# A nanobody against a malvid homeobox-leucine zipper protein

Target, a homeobox-leucine zipper protein from malvids, or possibly one domain of it: MDFQSQKLYSPKFNKKRLNQEQVRLLERSFIANKKLEPELKLQLANQLGVLPRQVAIWYQNKRARWKTQSLELDYNTLQVKLDNALSEKRRLEKDVKYLQEELRKAQEMMFAMNSTQRDYISSSPTTTKSSAA

Starting binder, a 119-residue nanobody (VHH): EVQLVESGGGLVQPGGSLRLSCAASGRTSSIFAEGWFRQAPGQEREFVALILSRIGRTDYSDSAKGRFTISRDNAKNTVYLQMNSLKPEDTGVYFCAAIDRPGADWSYWGQGTQVTVSS

This is the structural model for those sequences.
């Protein structure tokens, strides 16, 4: 390990970097309000002893990371809703097909009963009347 | 295992346009999201735009909305940033970045391309 290299590339040149306590304050603020209004930006900058631009950059980077998860979650929620709706549509289509077949069977049975009743009445000489189906 | 290479930076006048490209190679199927960040001297890298690779959803920083458009060409594994109405404050090194899962730290970075907006 090269100690002289380490000094030249040390984080000491990043004097504007936020310490752990400053990051905790910003994280609490972000949890409470994802949007950085101008007044909140100035308030946080004053509390932290940093430039408002540093607060804005931190917020935008934090929001970007949060958005990768949030946008994926929203998409997955919509996909589940779509899958459920498609499943319900298929189930209802199956019910419609079943009910259409039951209706056809019932109609066929009614025609057959009318034909049989007509044939029975027609073939009986003691019946005063015959009827057609 | 993912490599990102930016191109398209340069010098433009205020009000001008520039299109940045980011070509991805390696295990590009593992990429969940890609984005652009920029860095002015003495500042941290600042988020500009992102796109979710599979579903195409996008998000922009406040400074980028209405002026910049991120897009992806899946056949070329290339992400673009179309920058319009450029301002001197857009000057900086622009980095392409990627992540392999939602909410992760941005862990894949290109070397950057310089954009200078000056009259």
């Amino acid at each position: 390990m090269d100690f002289q290299s380490q000094k030249l590339y040390s984080p000491k040149f990043n004097k504007k970097r936020l310490n752990q306590e400053q990051v905790r304050l910003l994280e609490r603020s972000f949890i409470a309000n994802k949007k950085l209004e101008p007044e909140l930006k100035l308030q946080l900058a004053n509390q932290l002893g940093v430039l408002p631009r540093q607060v804005a950059i931190w917020y935008q980077n934090k929001r970007a990371r949060w958005k990768t998860q949030s946008l994926e979650l929203d998409y997955n929620t919509l996909q589940v809703k779509l899958d459920n709706a498609l499943s319900e549509k298929r189930r209802l289509e199956k019910d419609v097909k079943y009910l259409q077949e039951e209706l056809r069977k019932a109609q066929e049975m009614m025609f057959a009963m009318n034909s049989t009743q007509r044939d029975y009445i027609s073939s009986s000489p003691t019946t005063t009347k015959s009827s057609a189906a | 295992e993912v490599q990102l290479v930016e191109s398209g930076g340069g010098l433009v006048q205020p009000g001008g346009s520039l299109r940045l490209s980011c070509a991805a190679s390696g295990r590009t199927s593992s990429i969940f999201a890609e984005g652009w960040f920029r860095q002015a001297p003495g500042q941290e890298r600042e988020f500009v735009a992102l796109i979710l690779s599979r579903i195409g959803r996008t998000d922009y920083s406040d400074s980028a909305k209405g002026r910049f458009t991120i897009s992806r060409d899946n056949a070329k594994n290339t992400v673009y940033l179309q920058m319009n109405s450029l301002k001197p404050e857009d000057t900086g090194v622009y980095f392409c970045a990627a992540i392999d899962r939602p909410g992760a730290d941005w862990s894949y970075w290109g070397q950057g391309t310089q954009v200078t907006v000056s009259s």

The site was mostly helical, centered on target residues I57 to Y75. The binder's framework met target I57, N61 and A64, while its CDR loops lay along the stretch from R63 to Y75. Numbering is sequential along each chain, not by an antibody scheme. All structures and changes in binding were computed, and none was measured. Each design was built on and compared with the parent, the best design up to that point.

## The loops along the helix

The first design swapped L52I in CDR2 and P102N in CDR3. L52 had touched target L71, and P102 target E72. The predicted outcome was a large decline in binding. No reliable pose emerged. Isoleucine branches nearer the backbone than leucine, and asparagine lacks proline's rigidity, so either could have unsettled a loop.

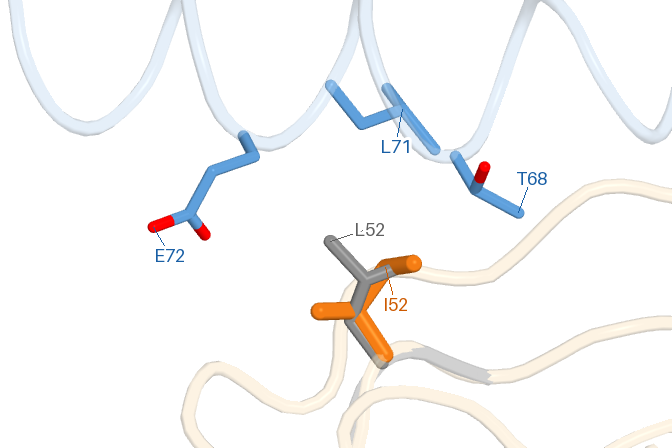
L52I near target T68, L71 and E72, with the old side chain gray, the new one orange and target residues blue. The close-ups each come from a single predicted structure, whose polar contacts are dashed; the text goes by what most predictions agree on, which may be fewer bonds.

Next came I99V and G103V in CDR3, where I99 had rested against target T68 and the G103 backbone had hydrogen-bonded to it. This form was predicted to grip much less tightly. It could not be placed with confidence, possibly because valine resists backbone shapes that glycine adopts easily.

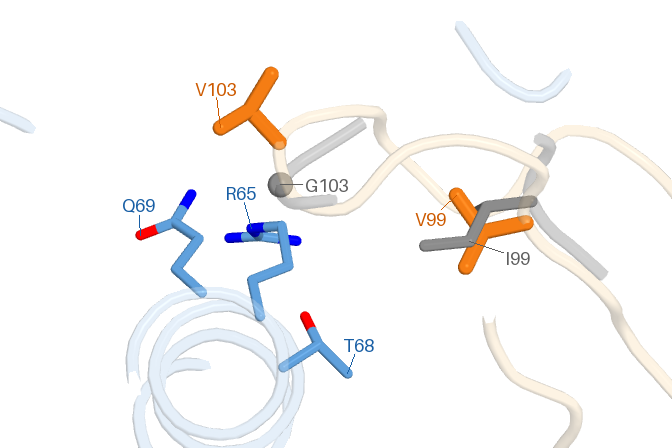
G103V and I99V with target R65, T68 and Q69.

D59Q and D105N neutralized two binder acids. D59 had formed a salt bridge with target R63 and touched K67, while D105 had bridged to target R65. The swaps yielded a far weaker modelled grip than the parent's. The pose was uncertain, and amides may have been poor partners for this positively charged stretch.

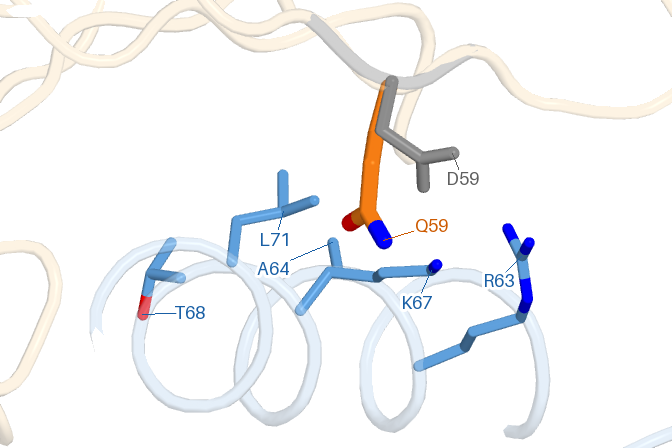
D59Q with target R63, A64, K67, T68 and L71.

## The patch from A64 to L71

Another design combined L50F in CDR2 with I99G. L50 had touched target A64, and I99 target T68. The computed outcome was an improvement, and this became the parent. F50 spread across target A64, K67, T68 and L71, while G99 made no steady contact. Binder L52 also reached T68, and binder F47 gained contact and a backbone hydrogen bond with target Q60. The ring probably covered the helix better, perhaps using room freed by glycine, but the two effects were not separated.

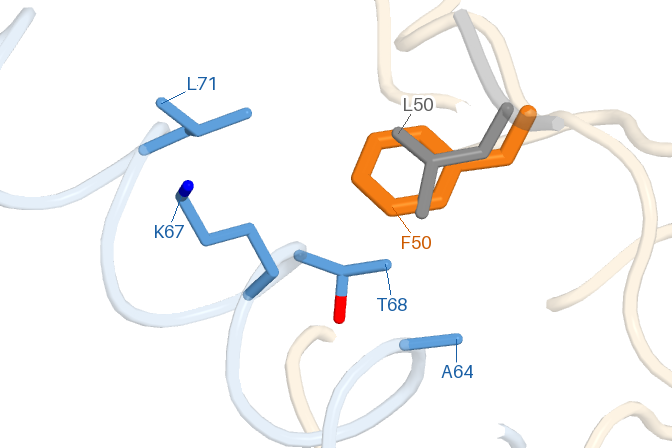
L50F with target A64, K67, T68 and L71.

F32V shortened a CDR1 residue that had leaned on target T68 and E72, while F50L removed the ring from the A64 to L71 patch. This form was expected to hold the target much less tightly. No convincing pose was found. With G99 already present, shrinking both aromatics may have left too little bulk against the helix.

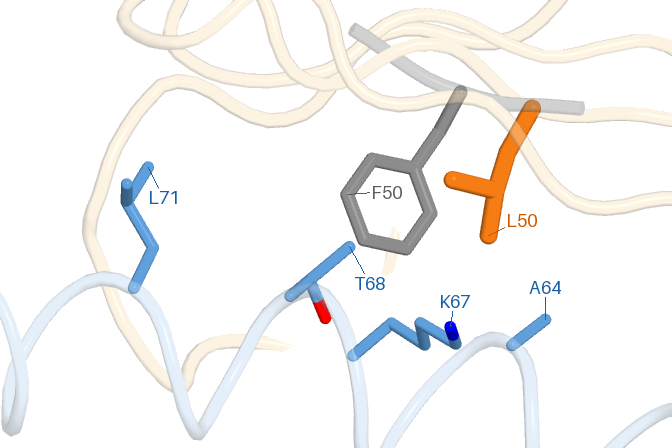
F50L with target A64, K67, T68 and L71.

D59A was paired with P102Y. In this parent, D59 touched only target K67, and P102 lay against target Q69. Predicted grip was far weaker than the parent's. The binder had no clear placement. Losing a charge near lysine or losing proline's constraint on CDR3 could have been responsible.

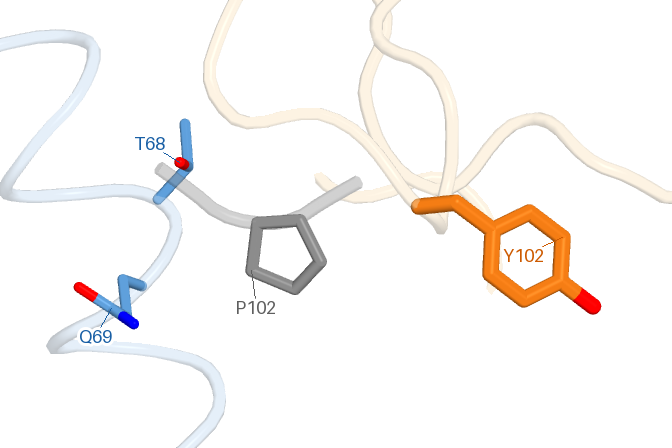
P102Y with target T68 and Q69.

The same positions, beside target K67 and Q69, were then swapped to D59E and P102D. The predicted result was a steep decline. The pose was again unresolved. Position 59 had kept its charge, so the cause may have been its extra length or the missing proline.

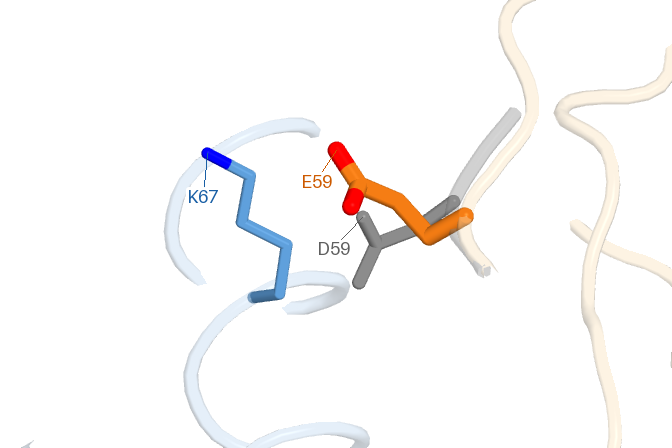
D59E beside target K67.

F32L and F50Q replaced the rings that had met target T68 and E72 and the A64 to L71 patch, respectively. This form was modelled as gripping far less tightly. It had no dependable pose. Leucine offers less surface than phenylalanine, and polar glutamine probably suited the target's alanine and leucine poorly.

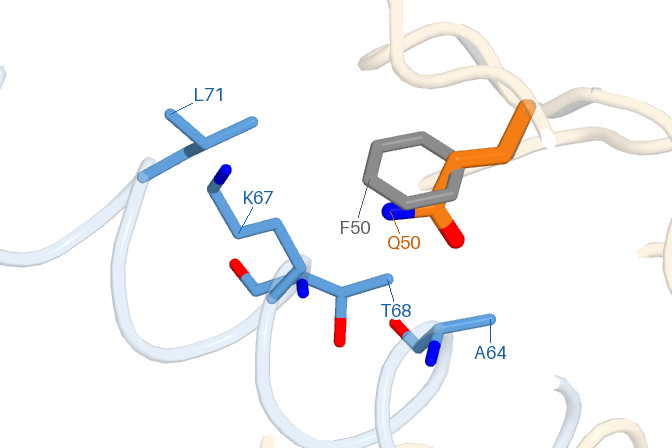
F50Q with target A64, K67, T68 and L71.

F50E put an acid where the ring had covered target A64, K67, T68 and L71, and D59L removed the acid beside K67. Together they gave a much looser computed hold than the parent's. No pose stood out. Glutamate might pair with K67, but burying its charge against the rest of the patch would likely be costly.

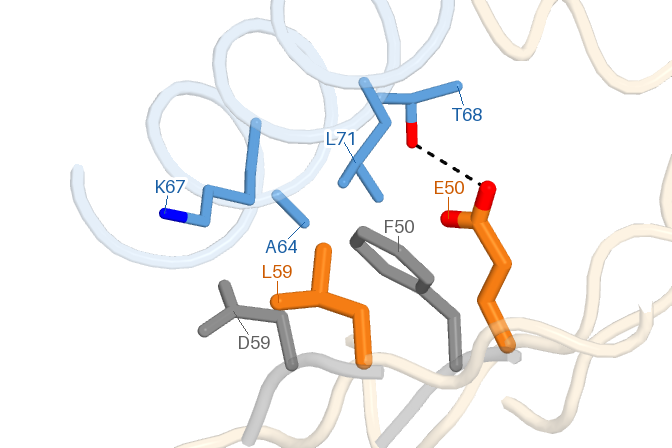
F50E and D59L with target A64, K67, T68 and L71.

F32Y added a hydroxyl to the ring beside target T68 and E72, and L52A trimmed a side chain that had touched target T68 and L71. Predicted binding fell sharply. The model settled on no trustworthy pose. The hydroxyl may have lacked room, or alanine may have left a gap over L71.

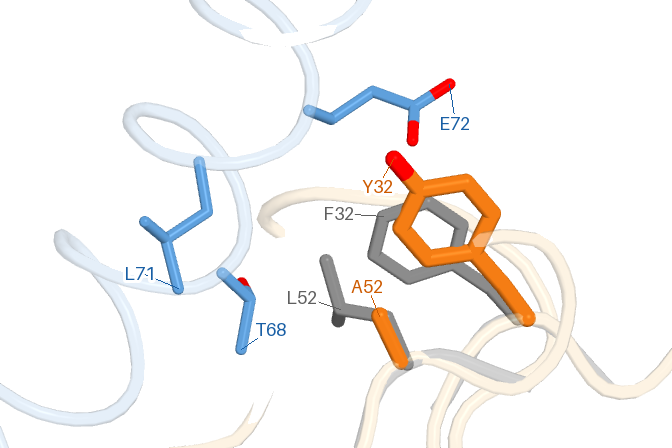
F32Y and L52A with target T68, L71 and E72.

## CDR3 beside target R65

D100L and D105E both lay in CDR3. D100 had made no steady target contact, while D105 had formed a salt bridge with target R65. This form was predicted to grip more tightly and became the parent. E105 kept the bridge and also lay against R65, as binder W106 now did. L100 still had no steady contact. The longer acid may have fitted the arginine better, or leucine may have helped indirectly through loop shape or charge.

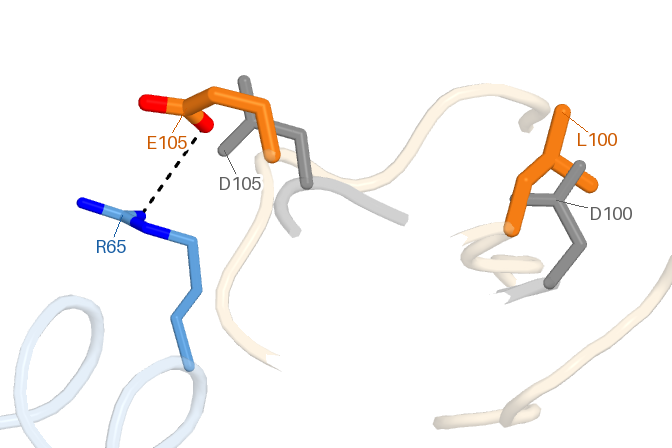
D105E and D100L with target R65.

A104Q altered a residue that had only grazed target R65, and E105D shortened the acid bridging to it. The swaps yielded a predicted grip about as firm as the parent's, and the parent was kept. Q104 likewise grazed R65. D105 retained the bridge, but its close packing against R65 was lost, along with that of W106. Those extra contacts therefore seemed to matter little, and D100L may have contributed to the earlier gain, unless Q104 masked a loss here.

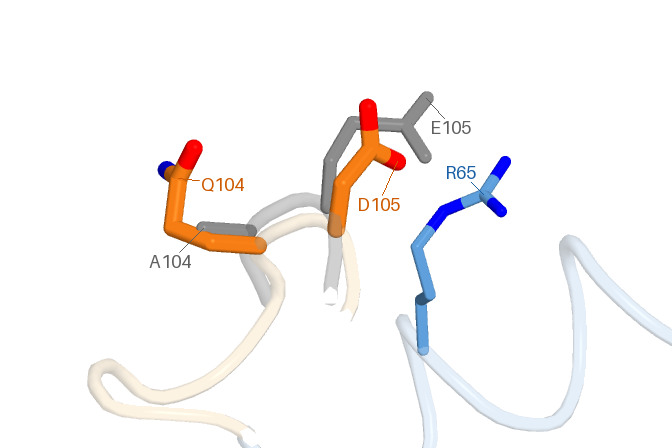
E105D and A104Q with target R65.

D59S came with G103N. By now D59 only brushed target K67 and L71, while the G103 backbone still hydrogen-bonded to target T68. The computed outcome was a large decline. No reliable pose was obtained. The faint contacts of D59 did not explain this, but a side chain at 103 may have crowded the loop's approach to T68.

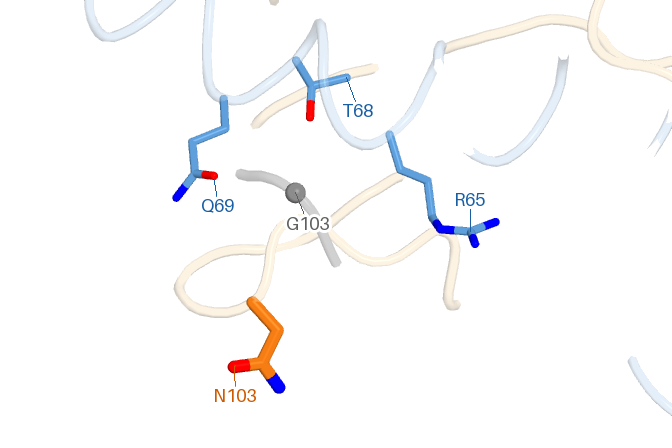
G103N with target R65, T68 and Q69.

## The helix face from A64 to Y75

F50E and G103D placed acids where the ring had covered target A64 to L71 and where the glycine backbone had bonded to target T68. This form was expected to grip much less tightly. Its placement was uncertain. Although the target had basic residues nearby, these positions probably needed nonpolar surface and minimal bulk more than charge.

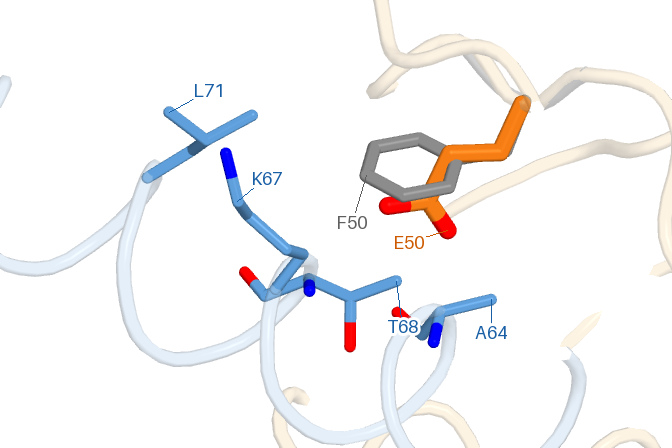
F50E with target A64, K67, T68 and L71.

I55F enlarged the CDR2 residue touching target Y75, and P102R replaced the proline against target Q69. Modelled grip was far weaker than the parent's. The pose shifted: F55 still met Y75, and R102 made a backbone hydrogen bond with target E72. Binder F32 left T68 for L71 and Y75, and binder R54 hydrogen-bonded to Y75. Meanwhile, binder E46 lost its contact with target Q60, and F47 its hydrogen bond there. The new contacts apparently did not repay those given up.

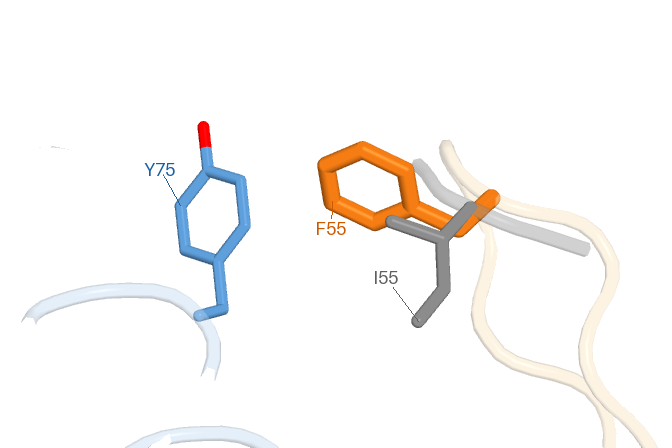
I55F beside target Y75.

R54K changed a CDR2 residue with no steady target contact, and E105L removed the acid that lay along target R65 and bridged to it. The predicted outcome was a severe decline. No credible pose remained. Leucine cannot form a salt bridge, which made E105L the likelier cause, though it was not tested alone.

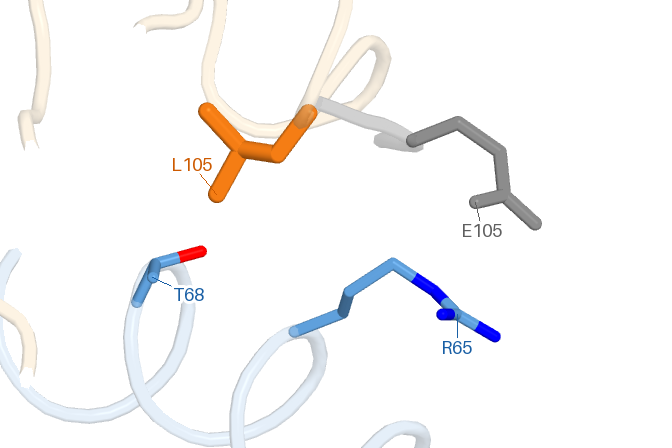
E105L with target R65 and T68.

## The whole interface

The best design carried L50F, I99G, D100L and D105E: EVQLVESGGGLVQPGGSLRLSCAASGRTSSIFAEGWFRQAPGQEREFVAFILSRIGRTDYSDSAKGRFTISRDNAKNTVYLQMNSLKPEDTGVYFCAAGLRPGAEWSYWGQGTQVTVSS

It was predicted to bind far better than the starting nanobody, with moderate confidence in the interface.

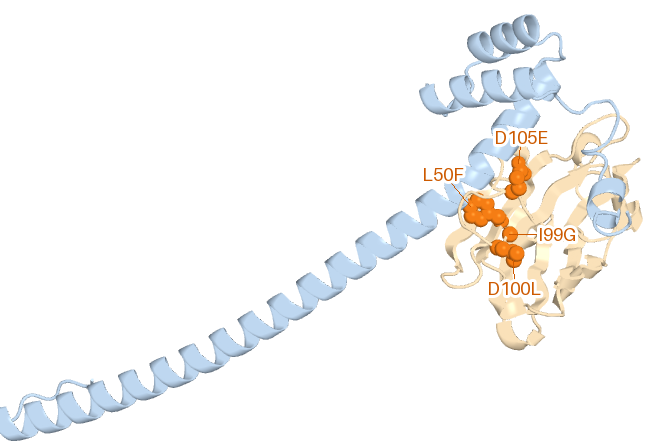
The final complex, with the target pale blue, the binder pale orange and side chains that differ from the start as orange spheres.

The predictions favored nonpolar cover along the target helix: phenylalanine at binder position 50 over target A64, K67, T68 and L71, flanked by F32 and L52, with I55 at target Y75. In CDR3, they favored P102 against target Q69, G103 bonding to T68, W106 nearby, and an acid of either length at 105 for target R65. G99 and L100 accompanied gains without steady contacts of their own. The unchanged framework also contributed, with binder Q43 and E46 meeting target R53, and the backbone of R45 and F47 bonding to the target around Q60 and N61.

The predictions argued against smaller or polar residues at 50, a neutral residue at 105, and replacing F32, L52, P102 or G103. Every design that changed D59 also fared far worse, although its fading contacts did not explain why. All swaps came in pairs, so these preferences are inferences about each position rather than isolated effects.